# Designing a nanobody against a DUF370 protein

The target is a DUF370 domain-containing protein from a Chloroflexota bacterium.

Target sequence: MVVAQSHNGASELVHVGFGHFLAVDKILALANMSKGTAPIQRLVRDAKKRGNIVDMTTGRKTKTAVITQSGHIVLLAITPEAVAGRVSGRTARESLAEGE

Starting nanobody, numbered sequentially along the chain: QVQLQESGGGLVQPGGSLRLSCAASGRTFSDYSMGWFRQAPGKGREFVASISYDGSLTDYTDSVKGRFTISRDNAKNTMYLQMNNLKPEDTATYYCARSDYSFDVLDAEDYDHWGQGTQVTVSS

This is the structural model for those sequences.
């Protein structure tokens, strides 16, 4: 089966709120910070101690911690479900738009 | 806007105990981590203890470990500091503070909202 001309997964950016973008292929995990457990909270705190936080919340409540392949953690003010939906919806919409 | 109000300070003998309270106004208390700092005359503010938004993660400066316990009651919008076995070096103005994070943070610059302070004096 030929997947027609999809290059969208390779260097694609996703809008993560308030004018910030994140490279889809650099996301290792999305952690829910609104209901974050002690291990997740400790992971993010320890990254902050090392200077490895990129804060994209623009001063709003942190809802998502994005664990990246470099070991940096990106803090977002949108939910992990919203990020995941934008990544999944973009892929689905692009498949349909290509006339599969 | 969040307002924080400490209470429970006072004069106590060495070896004594005090319980500080921090009452928070506003509807978002349970979203954010909180901390206690202290400042002795002529010194900068020093981290004492921190607690995550749900209380599951705490941290303490070394000099108070085993003697102080931070806790929170999110139903009452209140954070506490139980201080046992108090020593003269614990004498300071104690401040509660709220961060913008859910996880606990140790540095004063990560706290954007501060109470007015309550005095704790441990006199031999």
């Amino acid at each position: 089966m030929v997947v027609a001309q999809s290059h969208n997964g390779a260097s694609e950016l996703v809008h993560v709120g308030f004018g910030h973008f994140l490279a889809v292929d650099k996301i290792l995990a999305l952690a829910n910070m609104s209901k974050g457990t002690a291990p997740i909270q400790r992971l993010v705190r320890d990254a902050k101690k090392r200077g490895n936080i990129v804060d994209m919340t623009t001063g709003r409540k942190t809802k998502t911690a994005v664990i990246t392949q470099s070991g940096h953690i990106v803090l977002l003010a949108i939910t992990p479900e919203a990020v995941a939906g934008r990544v999944s919806g973009r892929t689905a919409r692009e498949s349909l738009a290509e006339g599969e | 806007q969040v307002q924080l109000q400490e209470s429970g300070g006072g004069l106590v003998q060495p070896g004594g105990s005090l319980r500080l309270s921090c009452a928070a106004s506003g509807r978002t208390f349970s979203d954010y981590s909180m901390g206690w700092f202290r400042q002795a005359p002529g010194k900068g503010r020093e981290f004492v203890a921190s607690i995550s938004y749900d209380g599951s993660l705490t941290d303490y400066t070394d000099s108070v470990k085993g003697r102080f316990t931070i806790s929170r009651d999110n139903a009452k919008n209140t954070m506490y500091l139980q201080m046992n076995n108090l020593k003269p070096e614990d004498t300071a103005t104690y401040y509660c503070a709220r961060s913008d994070y859910s996880f606990d943070v140790l540095d004063a610059e990560d706290y954007d909202h501060w109470g007015q302070g309550t005095q704790v004096t441990v006199s031999s």

All structures and effects described here are computed predictions, not measurements.

## Around the target's Gln41, Lys49 and Lys61

What follows from mutating the nanobody's serine 102 to threonine and leucine 106 to aspartate? In CDR3, Ser102 hydrogen-bonds to the backbone of target Met33, and Leu106 packs against target Lys49.

Result: Predicted binding is stronger, and this variant becomes the baseline. Thr102 hydrogen-bonds to target Gln41, Asp106 only grazes Lys49, and the nanobody's Tyr53 loses contact with target Lys35. The new bond or an acid near lysine may help.

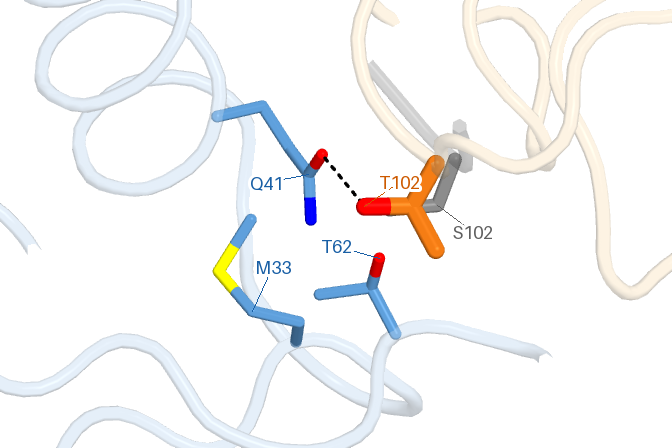
Serine 102 to threonine, with the old side chain gray, the new one orange, and target Met33, Gln41 and Thr62 blue. Only one of the repeated predictions is pictured each time, with dashes for its possible hydrogen bonds; some don't hold up in repeat predictions, and the text doesn't count them.

What about aspartate 31 to glutamate with serine 52 to asparagine? Asp31 in CDR1 forms a salt bridge with target Lys61, while Ser52 in CDR2 has no consistent partner.

Result: Predicted binding is improved, and both mutations join the baseline. Glu31 keeps the bridge, Asn52 brushes target Gln41, and Tyr53 regains target Lys35. Glutamate may reach the lysine more comfortably, though either mutation could be responsible.

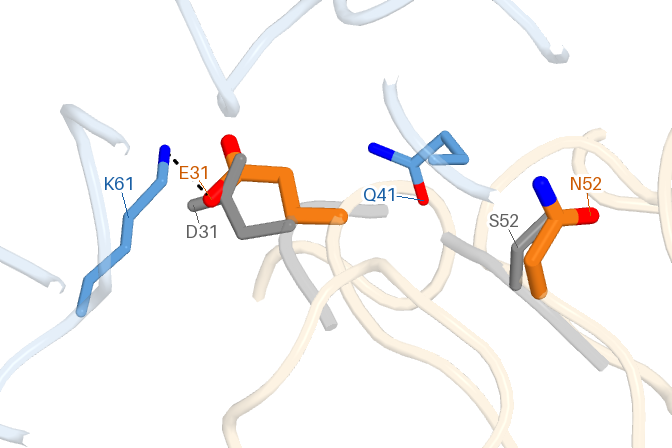
Aspartate 31 to glutamate and serine 52 to asparagine, with target Gln41 and Lys61.

How does leucine 57 to isoleucine fare? This CDR2 leucine rests against Ala38, Gln41 and Arg42 on a target helix.

Result: The variant is predicted to bind worse, so leucine stays. Ile57 touches the same residues, so the contacts do not explain the loss. Branching nearer the backbone may fit less well.

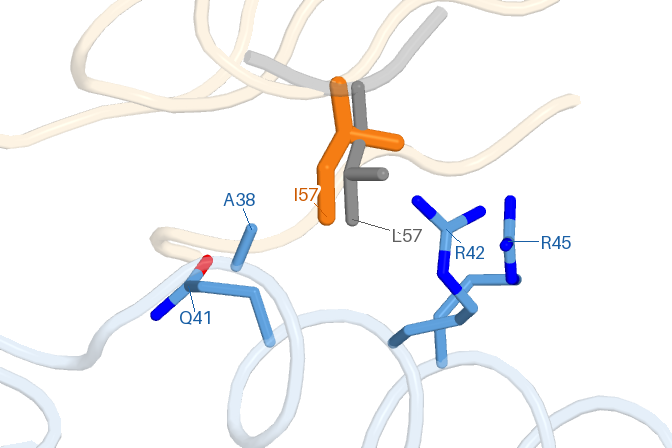
Leucine 57 to isoleucine, with target Ala38, Gln41, Arg42 and Arg45.

What happens with tyrosine 32 to tryptophan and aspartate 59 to leucine? Tyr32 skims target Lys61, and Asp59 forms a salt bridge with target Lys49.

Result: Predicted binding is much weaker, and the baseline stands. Trp32 packs against Lys61, but Leu59 only brushes target Arg45. Losing the charge pair on this basic surface is a plausible cause.

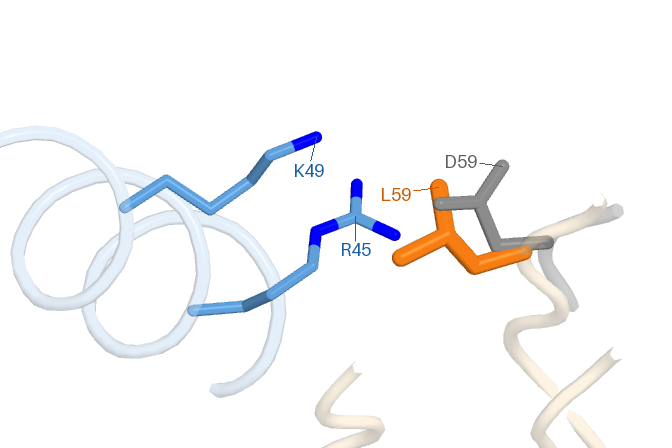
Aspartate 59 to leucine, with target Arg45 and Lys49.

## The target's loops near Gly59 and Gly36

What does aspartate 100 to histidine do? Asp100 in CDR3 makes only glancing contact with target Gly59 and Thr62.

Result: This mutation is predicted to stabilize the complex and enters the baseline. His100 packs against Gly59. That contact may help, as may removing a negative charge near target Asp55.

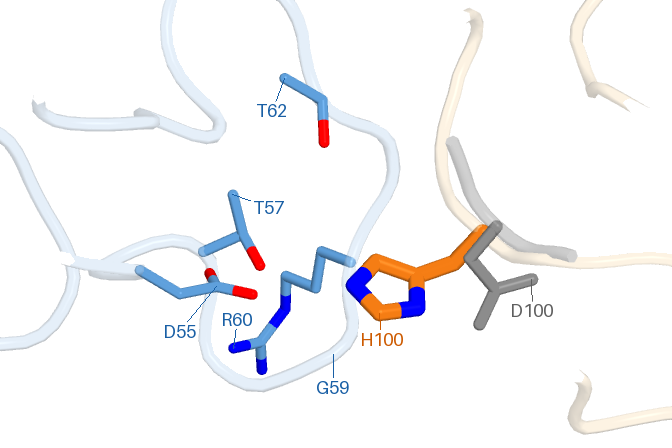
Aspartate 100 to histidine, with target Asp55, Thr57, Gly59, Arg60 and Thr62.

How do tyrosine 53 to methionine and aspartate 54 to proline compare? Tyr53 lies against target Ser34, Lys35 and Gln41 and hydrogen-bonds to the Gly36 backbone. Asp54 grazes that glycine.

Result: Predicted binding is reduced, and neither is kept. Met53 only skims target residues 33 to 35, and Pro54 has no lasting contact. Tyrosine's ring and hydrogen bond are probably missed, and proline may also constrain CDR2.

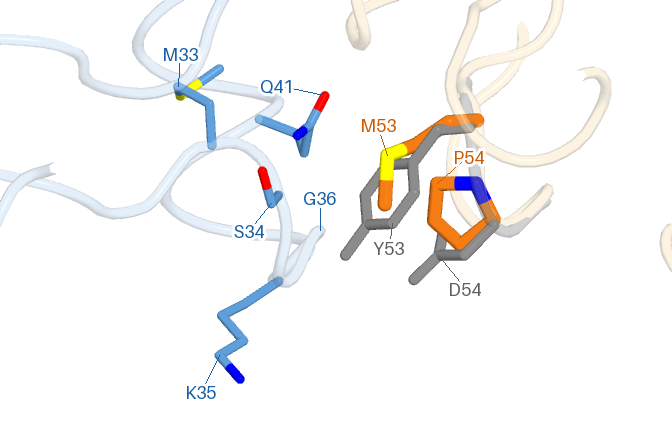
Tyrosine 53 to methionine and aspartate 54 to proline, with target Met33 through Gly36 and Gln41.

What about tyrosine 53 to glutamate with threonine 102 to histidine? Tyr53 covers the target's Ser34 to Gly36 loop, while Thr102 now hydrogen-bonds to both target Gln41 and the Met33 backbone.

Result: The variant is predicted to bind far worse and is dropped. No reliable bound arrangement emerges, so new contacts are unknown. Losing an aromatic ring and crowding a small residue's site could both contribute.

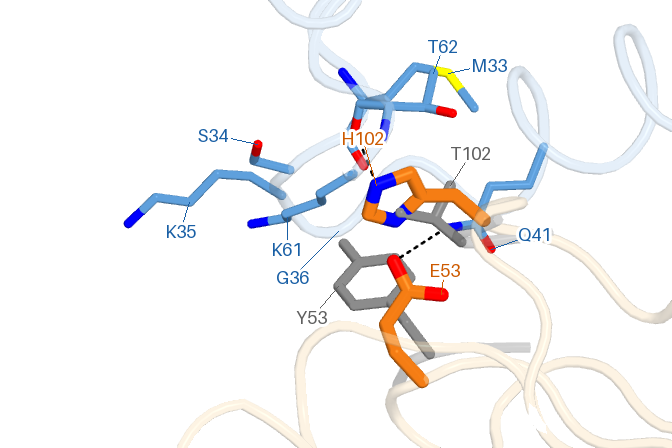
Tyrosine 53 to glutamate and threonine 102 to histidine, with target residues including Met33, Lys35, Gly36 and Gln41.

## The target's helix from Ala38 to Lys49

What follows from tyrosine 101 to tryptophan and valine 105 to alanine? Both CDR3 residues press against target Lys48, and Tyr101 also contacts target Leu75 and hydrogen-bonds to target Asp55.

Result: Predicted binding is much weaker, so the baseline holds. Trp101 keeps tyrosine's partners and the nanobody's Asp107 gains a salt bridge to Lys48, but Ala105 loses contact and Tyr53 leaves target Ser34. Lost valine packing or tryptophan's bulk may outweigh the new bridge.

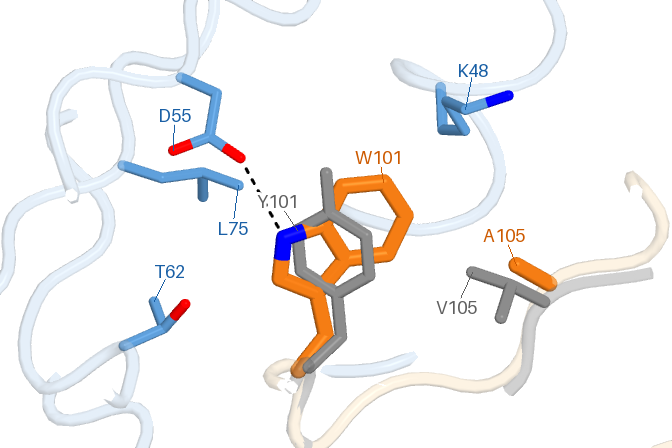
Tyrosine 101 to tryptophan and valine 105 to alanine, with target Lys48, Asp55, Thr62 and Leu75.

How do tyrosine 32 to glutamate and leucine 57 to methionine fare? Tyr32 now packs against target Lys61, and Leu57 against target Ala38, Gln41 and Arg42.

Result: The pair is predicted to destabilize the complex greatly and is discarded. Glu32 finds no steady partner, while Met57 keeps leucine's contacts and adds target Arg45. The lost ring or methionine's flexibility may be costly.

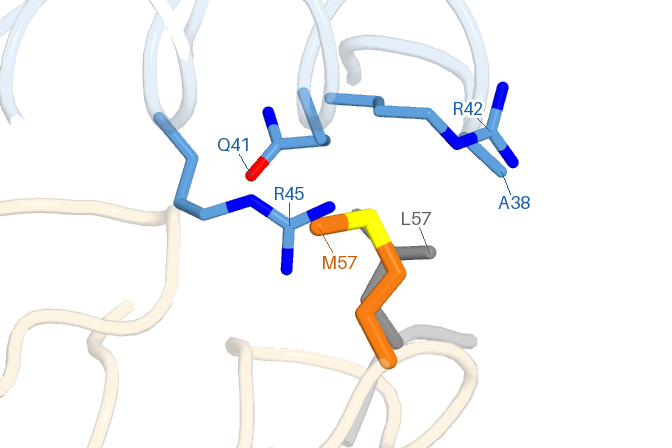
Leucine 57 to methionine, with target Ala38, Gln41, Arg42 and Arg45.

What if leucine 57 to methionine accompanies phenylalanine 103 to tyrosine? Leu57 sits on the target helix. Phe103 nestles among target Gln41, Val44, Arg45, Lys48 and Leu75, and its backbone hydrogen-bonds to Gln41.

Result: Predicted binding is sharply reduced, leaving the baseline in place. Met57 again reaches Arg45, Tyr103 keeps the backbone bond but stops packing on Gln41, and Tyr53 loses target Ser34. A hydroxyl may suit this partly nonpolar site poorly, although methionine, shared with the previous variant, is also suspect.

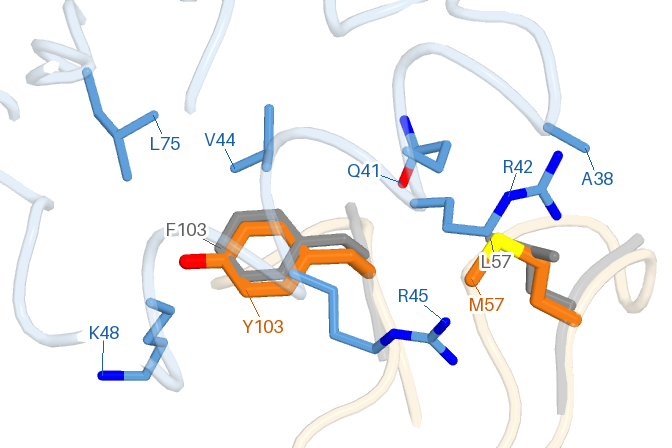
Leucine 57 to methionine and phenylalanine 103 to tyrosine, with target residues including Gln41, Val44, Arg45 and Leu75.

## Where CDR2 and CDR3 meet the loops and helix

What do histidine 100 to arginine and threonine 102 to serine do? His100 rests on target Gly59, and Thr102 bonds to target Met33 and Gln41.

Result: Predicted binding is essentially unchanged, and the baseline stays. Arg100 grazes target Asp55, and Ser102 keeps only the Gln41 bond. The nanobody's Asn52 gains a hydrogen bond to Gln41, while Tyr53 and Leu57 lose target Ser34 and Ala38, respectively. Gains and losses may cancel.

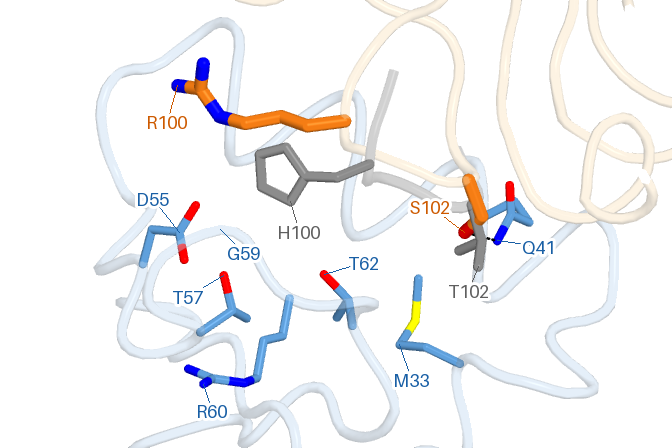
Histidine 100 to arginine and threonine 102 to serine, with target residues including Met33, Gln41, Asp55 and Gly59.

How about serine 56 to lysine? Ser56 in CDR2 only brushes target Ala38.

Result: The variant is predicted to bind about equally well and is not adopted. Lys56 has no consistent partner, Phe103 gains target Met33, and Tyr53 loses target Ser34. The lysine probably points into solvent.

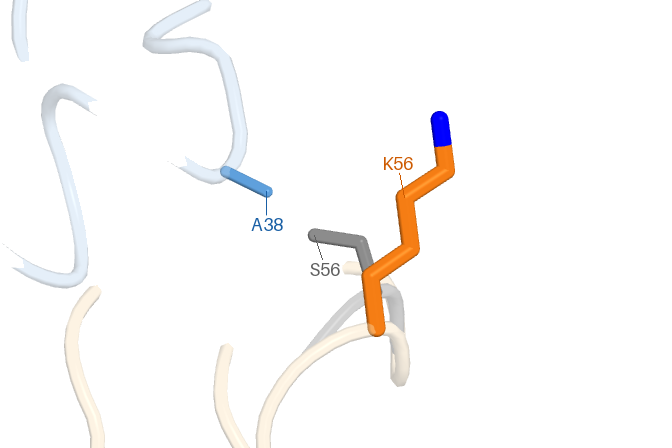
Serine 56 to lysine, with target Ala38.

What happens with tyrosine 53 to tryptophan and histidine 100 to asparagine? Tyr53 contacts target Ser34, Lys35, Gly36 and Gln41, and His100 contacts target Gly59.

Result: Predicted binding is weaker, and both are set aside. Trp53 retains only Gln41, and Asn100 just skims target Thr62. Loosening the hold on either target loop could explain the loss.

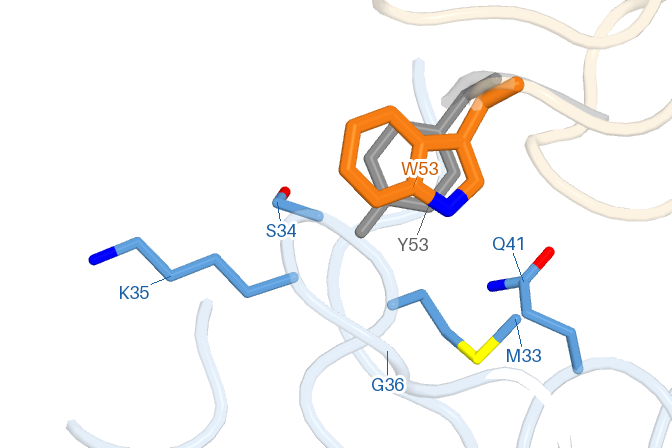
Tyrosine 53 to tryptophan, with target Met33 through Gly36 and Gln41.

How do tyrosine 53 to histidine and tyrosine 101 to proline compare? Tyr53 bonds to the backbone of target Gly36, while Tyr101 bonds to target Asp55 and packs against target Lys48 and Leu75.

Result: Predicted binding is far weaker, so both tyrosines remain. The model cannot place this variant on the target with confidence. Two large rings are replaced, and proline may also distort CDR3.

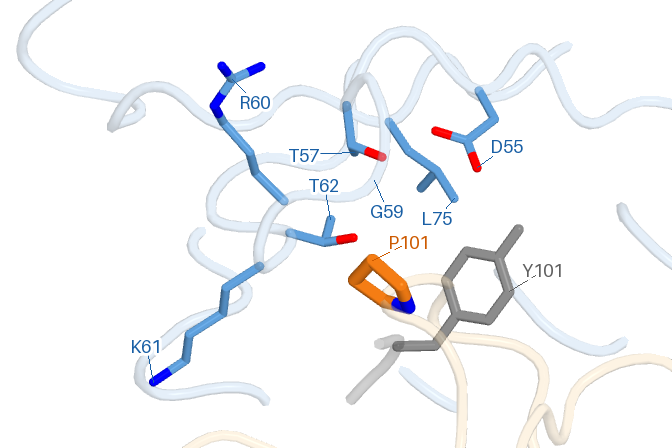
Tyrosine 101 to proline, with target residues including Asp55, Thr62 and Leu75.

What about leucine 57 to tyrosine with aspartate 104 to phenylalanine? Leu57 lies against target Ala38, Gln41 and Arg42, and Asp104 forms a salt bridge with target Arg45.

Result: These mutations are predicted to destabilize the complex severely and are not kept. No dependable binding geometry appears. Phenylalanine cannot form the salt bridge, and two new rings may crowd the helix.

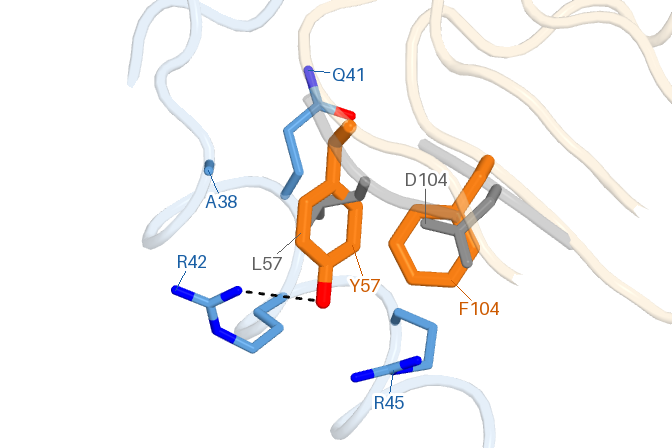
Leucine 57 to tyrosine and aspartate 104 to phenylalanine, with target Ala38, Gln41, Arg42 and Arg45.

What follows from phenylalanine 103 to valine and aspartate 106 to glutamate? Phe103 spans the target from Gln41 to Lys48 and Leu75, while Asp106 grazes target Lys49.

Result: The variant is predicted to bind worse, and the baseline stands. Val103 keeps target Gln41, Val44 and Arg45 but loses Lys48 and Leu75. Glu106 still only grazes Lys49, and Asn52 gains a hydrogen bond to Gln41. Valine is probably too small to fill the site.

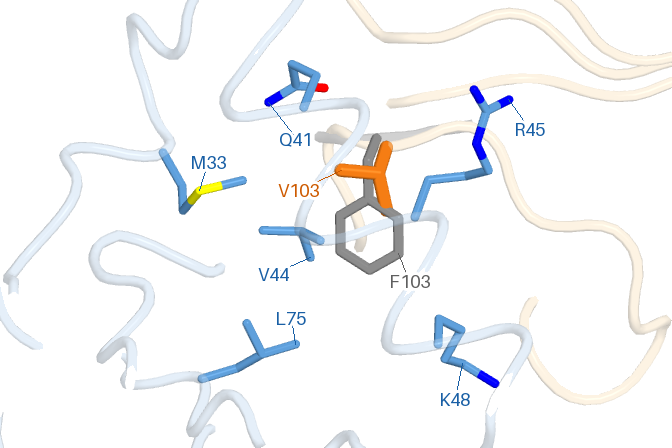
Phenylalanine 103 to valine, with target Met33, Gln41, Val44, Arg45, Lys48 and Leu75.

## What this target wants

The best design carries the mutations to Glu31, Asn52, His100, Thr102 and Asp106. It is predicted to bind far better than the starting nanobody, with moderate confidence in the modelled interface.

Its sequence: QVQLQESGGGLVQPGGSLRLSCAASGRTFSEYSMGWFRQAPGKGREFVASINYDGSLTDYTDSVKGRFTISRDNAKNTMYLQMNNLKPEDTATYYCARSHYTFDVDDAEDYDHWGQGTQVTVSS

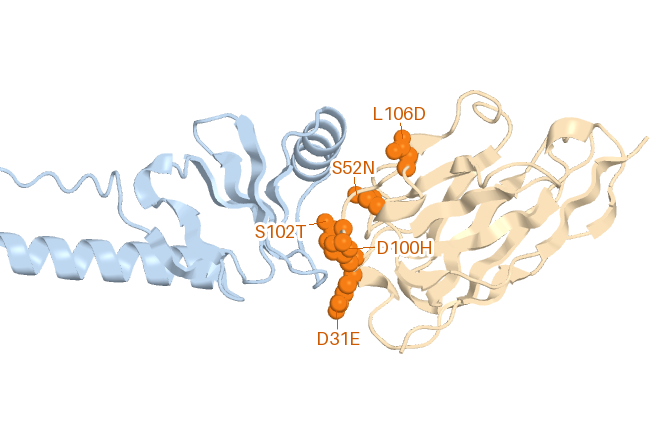
The whole final complex, with the target pale blue, the nanobody pale orange, and side chains that differ from the start as orange spheres.

The predictions favor a core of well-fitted side chains on the nanobody: Phe103 and Tyr101 against target Lys48 and Leu75, Val105 beside Lys48, Leu57 on the helix, and Tyr53 on the Ser34 to Gly36 loop. Tyr32 adds packing against target Lys61.

Around that core, they favor acids facing the target's basic residues: Glu31 with Lys61, Asp59 with Lys49, Asp104 with Arg45 and Asp110 with Lys48. Position 100 does better with histidine than aspartate, position 102 suits a small hydroxyl-bearing residue, and position 56 tolerates lysine.

The predictions argue against trading salt-bridging acids for hydrophobic residues, replacing the contacting aromatics, or swapping Leu57, even for isoleucine. Most of these warnings come from paired mutations, so each position's share is uncertain.